Reading the interface of a minibinder for a tetratricopeptide repeat protein

The binder covers a mostly helical surface, with adjoining loops, on a tetratricopeptide repeat protein from Actinokineospora. Charged side chains lie among aromatic and aliphatic ones there. All structures and binding effects described here are computed, not measured.

Target sequence: MDPTSSNTDDGLLDSLLEAAHRHRLNGKPDRALTLLHQAISLGGEDRAYARATTADLLFSIGEVEGAREQLHFLRTETPVWSAPCQLVAEMAGDRGELPEALSWYDLALANLPEEDMAEMDGPNAGYCFANSLLNARNRVRRAMDRPLDDWDNMTIDFKDR

Starting binder, 63 residues: MARRTKLGVMARELLIMAEEMVEYGDPDDTEEMLEFIIERYSDHPQLEDLVAEAEDMLAELRR

Folding the sequences together gives this model.
Amino acid sequence: MDPTSSNTDDGLLDSLLEAAHRHRLNGKPDRALTLLHQAISLGGEDRAYARATTADLLFSIGEVEGAREQLHFLRTETPVWSAPCQLVAEMAGDRGELPEALSWYDLALANLPEEDMAEMDGPNAGYCFANSLLNARNRVRRAMDRPLDDWDNMTIDFKDR
Amino acid sequence: MARRTKLGVMARELLIMAEEMVEYGDPDDTEEMLEFIIERYSDHPQLEDLVAEAEDMLAELRR
């Protein structure tokens, strides 16, 4: 038997997030928050996803202080998980908060595992997760009219070929 | 709505690039990218909507 306890938790995370999303769409943010609190109790990377989702919901209902508390936990809890940070960045970008989105993309890249970043030196560089994150970050920086930095310069954009 | 996965983020970014390439890029390169998306991600049920979008784009490109 493959003892990957995170598989059981992954299924539970997805169920909780889906149910919370349905409550959010139905105008029941208190019920959504109850489910998201349960998702936070899963710990690990699942907790980070749940905190990102919680912050987005709290921003949407004007509970800014609570949202910022969730984001503070994401920045300070160890380890910092790259993919949840990207989720926060995307959500901030969807809200039009470009400096915030850029800050979270920077954090996602800074905490990207070495093996993922090393894919940029391999035969599948254009199709790897690191490059997708670099492209997403680059789009925000272009929208902010920022000059190219080192991460922008290593980004592979296929439409420039 | 399911959580966004690392793999899903990769696939979505490639699809964004393909969408731009349909309008401004080389059609042969665009076809290659869409074929990559379909082949790489078609056995991931959580990505079936994204793969279907790539299939639709590829069919349109080939008309």

The binder meets this surface through its opening loop, its first helix and part of its second. Each round mutates the running best, initially the starting binder, and is compared with it. A variant is carried forward only where stated.

Problem 1. What do V9K and I16D, both in the first helix, do together?

Solution. Predicted binding is about unchanged. Binder Val9 packs against target Gln86 and Phe129, whereas lysine forms a salt bridge with target Glu90. Aspartate at 16 gives up isoleucine's contact with target Arg139. The pose shifts, and binder Glu13 loses its bridge to Arg139. Gains and losses may cancel.

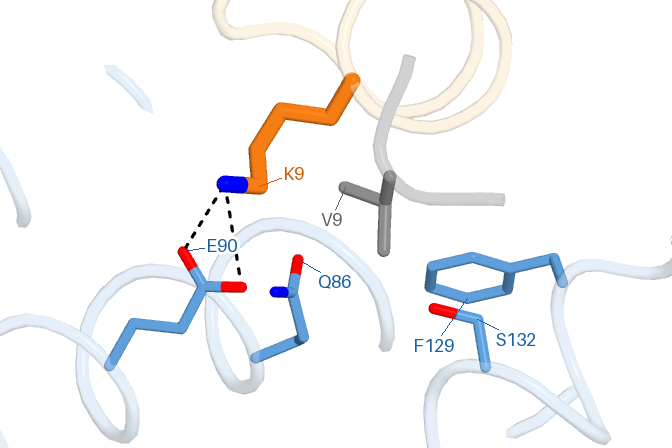
V9K near target Gln86, Glu90 and Phe129, with the old side chain gray, the new one orange and target residues blue. The close-ups each come from a single predicted structure, whose polar contacts are dashed; the description keeps to bonds found in a majority of the models.

Problem 2. How does L7E, in the first helix, fare?

Solution. Predicted binding is improved, and this variant becomes the running best. Neither leucine nor glutamate touches the target steadily, so the contacts do not explain the gain.

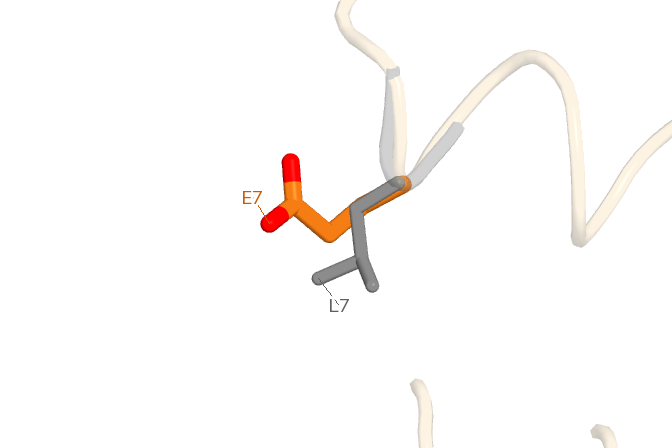
L7E, with no target residue close enough to draw.

Problem 3. What follows from K6A, in the first helix?

Solution. Predicted binding is greatly reduced. Binder Lys6 pairs with target Asp116 and rests against target Phe129. With alanine, the binder cannot be placed reliably, which suggests that a long, positive side chain anchors it here.

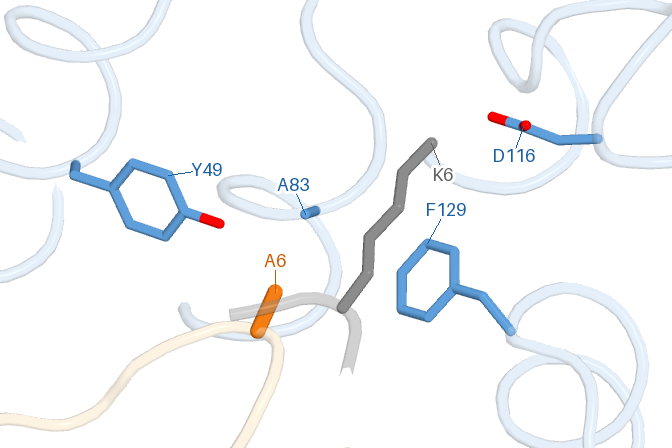
K6A beside target Tyr49, Ala83, Asp116 and Phe129.

Problem 4. What is the effect of R3N, in the opening loop?

Solution. The mutation reduces predicted binding. Binder Arg3 forms salt bridges with target Asp10 and Asp14, while asparagine makes no lasting contact. It probably lacks the reach and charge for this acidic patch.

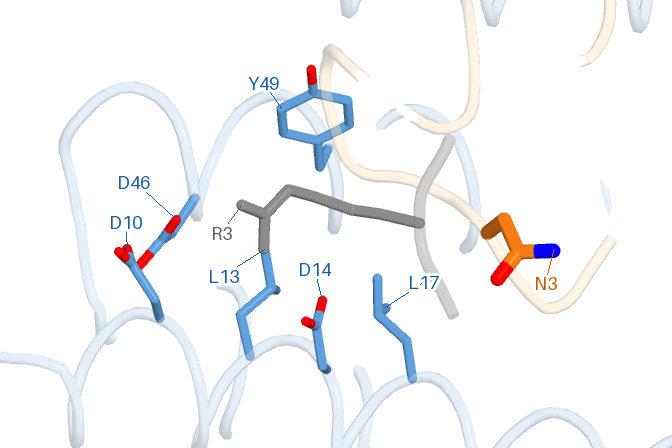
R3N near target Asp10, Leu13, Asp14 and Tyr49.

Problem 5. What happens with R4H in the opening loop and K6R in the first helix?

Solution. Together they improve predicted binding, and both join the running best. Binder Arg4 lies against target Leu87, whereas histidine only grazes target Asp14, Leu17 and Tyr49. Arginine at 6 keeps lysine's contacts with target Asp116 and Phe129, adding packing against Ala83 and a backbone hydrogen bond with Tyr49. These additions may help, but neither mutation is tested alone.

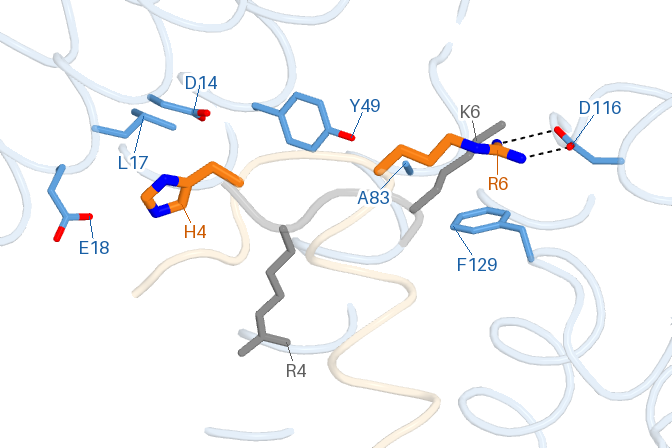
R4H and K6R with target Asp14, Tyr49, Ala83, Asp116 and Phe129.

Problem 6. How does M10I, in the first helix, compare?

Solution. Predicted binding is reduced. Binder Met10 touches target Cys128 and Phe129, but isoleucine keeps only Phe129. Methionine's longer, flexible chain seems better able to span both.

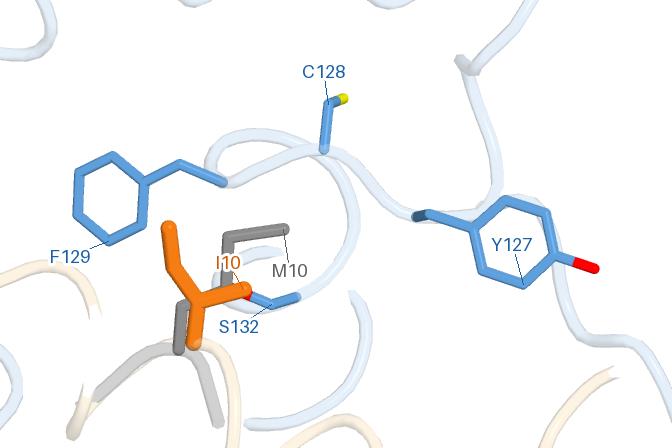
M10I beside target Tyr127, Cys128, Phe129 and Ser132.

Problem 7. What does M17S do in the first helix?

Solution. It leaves predicted binding essentially unchanged, and the running best keeps methionine. Binder Met17 packs against target Asn135 and Phe158, while serine merely brushes Arg139. Binder Met10 gains contact with target Tyr127, which may compensate, or the lost packing may contribute little.

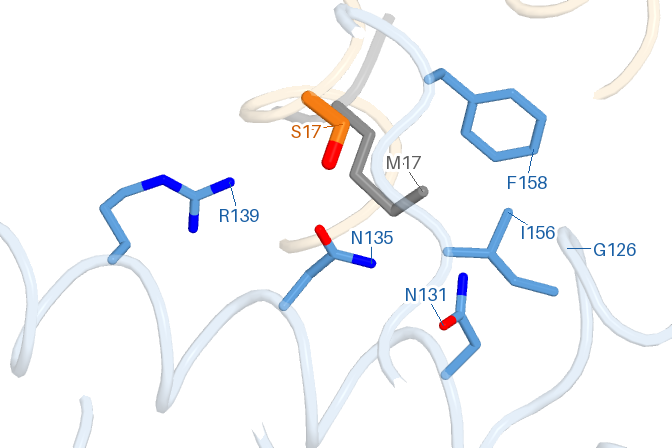
M17S near target Asn135, Arg139 and Phe158.

Problem 8. What comes of R12L, in the first helix?

Solution. Predicted binding is sharply reduced. The salt bridge from binder Arg12 to target Glu90 disappears, and leucine hardly reaches that residue. Binder Glu13 now sits close to Glu90, so the arginine plausibly both grips the target and buffers two negative charges.

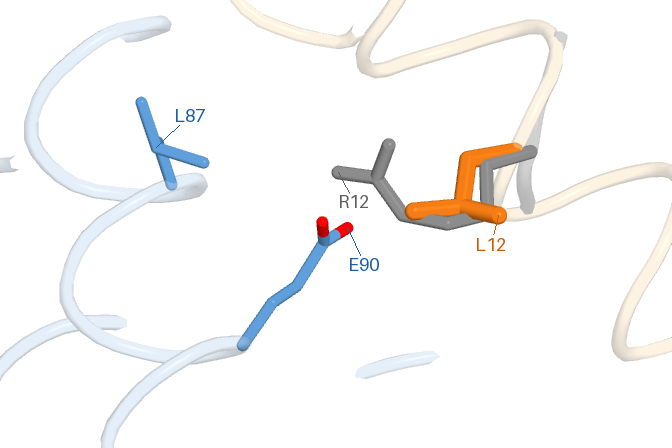
R12L beside target Leu87 and Glu90.

Problem 9. How do R6K and E20D, both in the first helix, fare together?

Solution. The pair greatly reduces predicted binding. Lysine at 6 retains arginine's contacts. Aspartate at 20 still touches target Lys159 but loses glutamate's salt bridge to target Arg139. The shorter acid is a likely cause, although the two mutations are not separated.

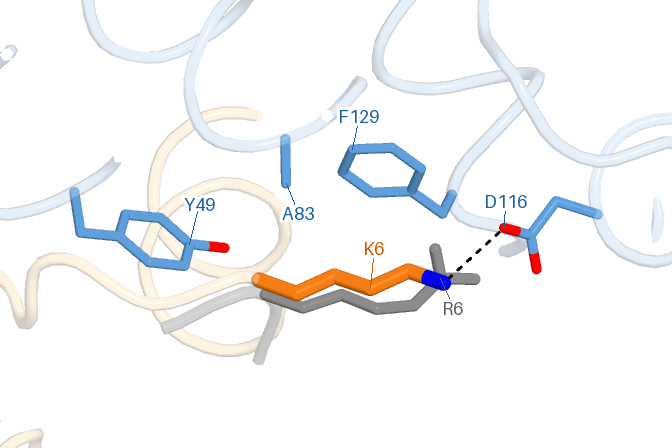
R6K with target Tyr49, Ala83, Asp116 and Phe129.

Problem 10. What is the effect of M10E, in the first helix?

Solution. Predicted binding is much reduced. Glutamate touches target Phe129 and hydrogen bonds to its backbone but, like isoleucine, loses methionine's contact with target Cys128. Placing a charge against this nonpolar patch probably adds a cost that one hydrogen bond cannot repay.

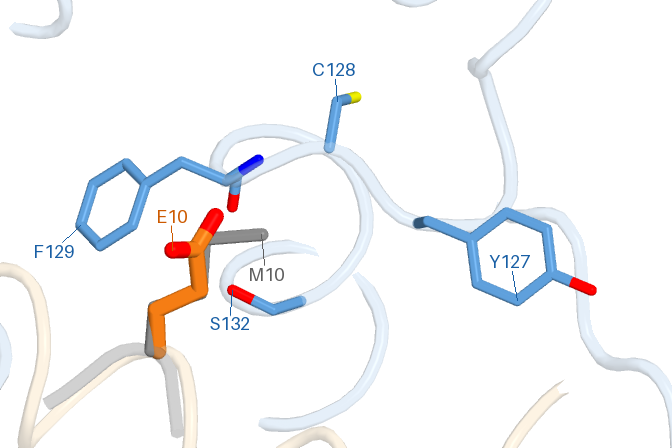
M10E beside target Tyr127, Cys128, Phe129 and Ser132.

Problem 11. What happens with E13D, in the first helix?

Solution. There is a large reduction in predicted binding. Binder Glu13 packs against target Ser132 and Ala136 and bridges to Arg139. Aspartate keeps Ser132 and hydrogen bonds to target Gln86, but misses Arg139 and lies near the negative Glu90. One methylene less apparently trades attraction for repulsion.

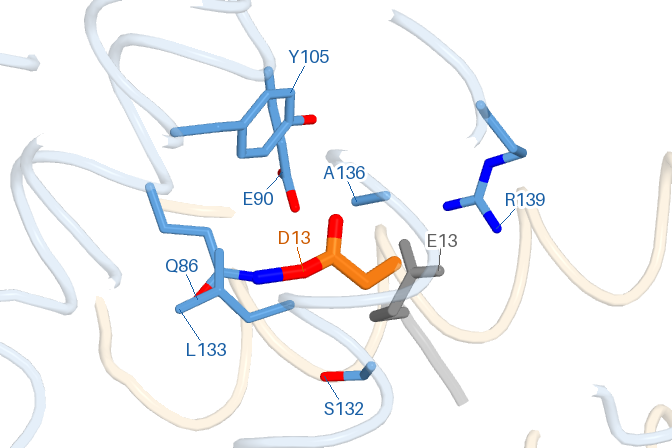
E13D among target Gln86, Glu90, Ser132, Ala136 and Arg139.

Problem 12. What do E20R and Y24F do together in the first helix?

Solution. Predicted binding is strongly reduced. Arginine replaces binder Glu20's salt bridge with a positive charge beside target Arg139 and Lys159. Phenylalanine at 24 retains little of tyrosine's packing against Lys159. Repulsion is a plausible cause, but either mutation could contribute.

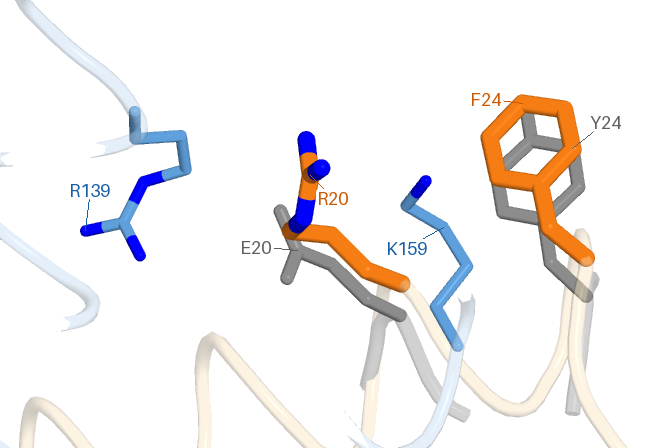
E20R and Y24F beside target Arg139 and Lys159.

Problem 13. How does T5K, in the opening loop, compare?

Solution. Predicted binding is reduced. Binder Thr5 only skims target Asp14 and Tyr49, while lysine gains a salt bridge to Asp14. Farther away, binder Met17 and Glu20 lose their packing against target Phe158 and Lys159, respectively. Distant losses may outweigh the local gain.

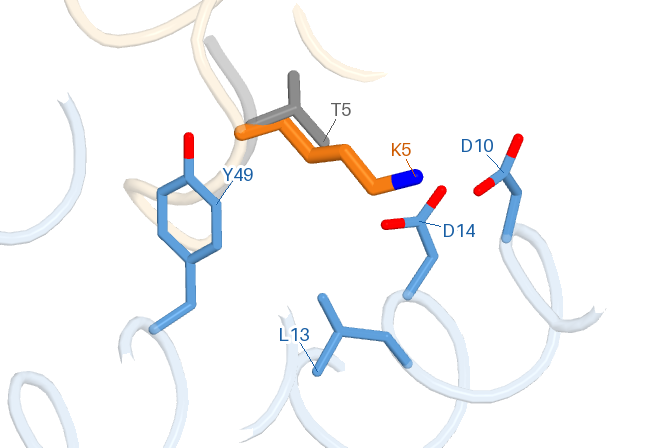
T5K near target Asp10, Leu13, Asp14 and Tyr49.

Problem 14. What does E20K do in the first helix?

Solution. Alone, it greatly reduces predicted binding. Binder Glu20's bridge to target Arg139 is lost, and lysine brings a like charge against target Lys159. Aspartate, arginine and lysine at 20 all forfeit that bridge, suggesting that both negative charge and length matter.

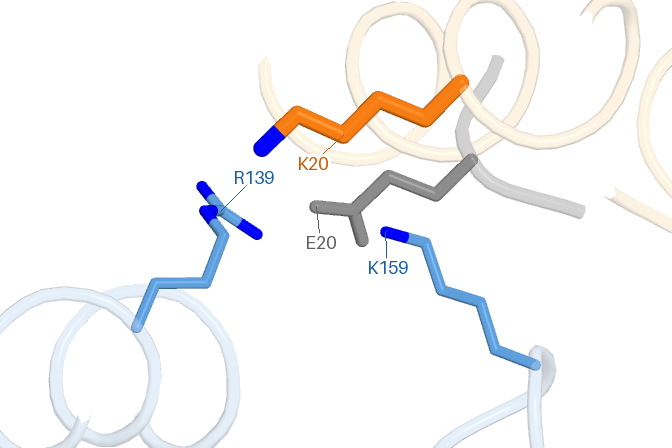
E20K beside target Arg139 and Lys159.

Problem 15. What follows from T5E, in the opening loop?

Solution. Predicted binding is reduced. Glutamate touches more than threonine does, packing against target Leu13, Leu17 and Tyr49, but approaches the negative Asp14. The same distant packing is lost as with T5K. Since both charges fare worse, this position may prefer a small, neutral residue.

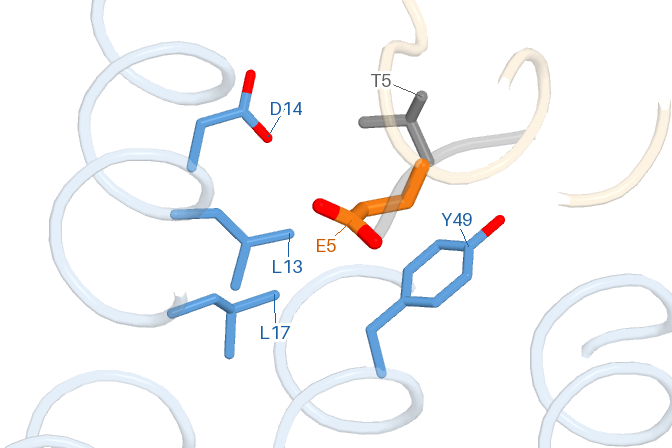
T5E near target Leu13, Asp14, Leu17 and Tyr49.

Problem 16. How does G25Y, in the loop after the first helix, fare?

Solution. The change reduces predicted binding. Binder Gly25 scarcely meets target Lys159, whereas tyrosine packs against it and Phe158, and binder Glu20 loses its packing on Lys159. The added contacts do not explain the decline; the turn may need glycine's backbone freedom.

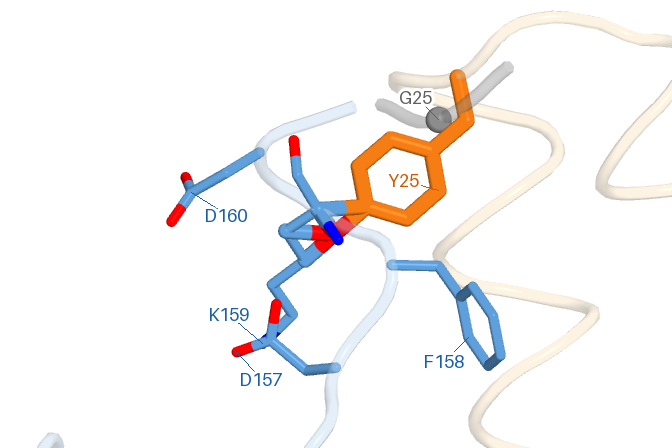
G25Y beside target Asp157, Phe158, Lys159 and Asp160.

Problem 17. What comes of V9I, in the first helix?

Solution. Predicted binding is greatly improved, making this the running best. Binder Val9 touches target Gln86 and Leu87, and isoleucine extends that packing to Ala83 and Phe129. Its extra carbon probably fills this largely nonpolar site more fully. Binder Arg3 and His4 also gain contact with target His21.

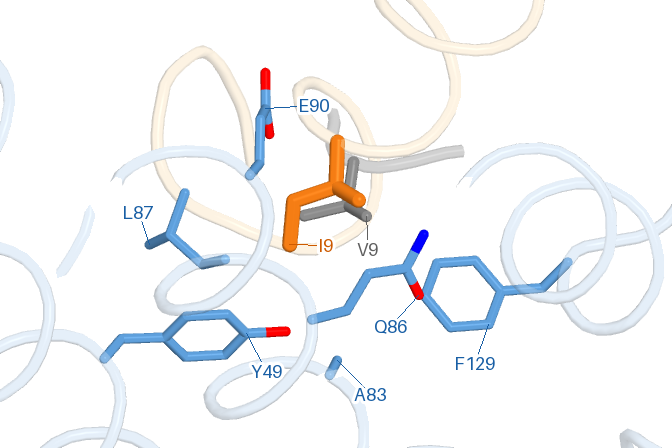
V9I among target Ala83, Gln86, Leu87 and Phe129.

Problem 18. What happens with R6A in the first helix and F36M in the second?

Solution. Predicted binding is drastically reduced. Binder Arg6 engages target Tyr49, Asp116 and Phe129, and binder Phe36 rests on target Tyr127. The variant has no trustworthy pose, so its contacts cannot be read. Alanine at 6 could suffice to explain this, as K6A suggests, leaving the effect of F36M unknown.

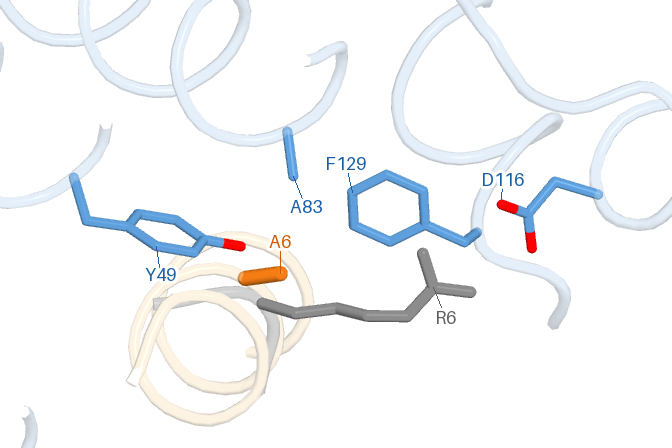
R6A, with the variant laid onto the earlier design's pose, near target Tyr49, Ala83, Asp116 and Phe129.

The best design overall comes from round 17 and carries R4H, K6R, L7E and V9I. Its predicted binding is greatly improved over the start, and its interface is modelled with confidence.

Final binder: MARHTREGIMARELLIMAEEMVEYGDPDDTEEMLEFIIERYSDHPQLEDLVAEAEDMLAELRR

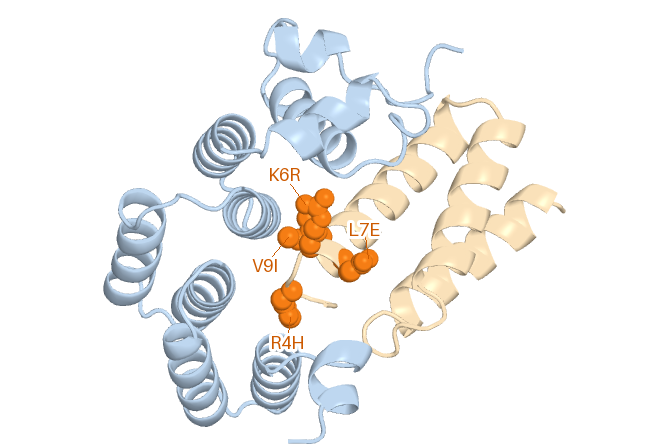
The final complex, with the target pale blue, the binder pale orange and side chains that differ from the start as orange spheres.

For this target, the predictions favor a nonpolar center surrounded by well-matched charges. In the center, binder Ile9 fits against target Ala83, Gln86, Leu87 and Phe129, while binder Met10 spans Cys128 and Phe129. Around them, they favor long, positive side chains at binder positions 6 and 12, facing target Asp116 and Glu90, and glutamates at 13 and 20, both reaching target Arg139. Arginine is also preferred at binder position 3, where it finally meets target Glu18 and His21. His4 and Glu7 belong to the best design, though their roles remain uncertain, and position 17 tolerates serine.

The predictions argue against trimming position 6 to alanine, removing the charge at 12, shortening the glutamates, or putting a positive charge at 20. They also disfavor isoleucine or glutamate at 10, long charged residues at 5 and tyrosine at 25. On this surface, an added contact is not enough: the side chain's reach and charge need to suit its neighbors.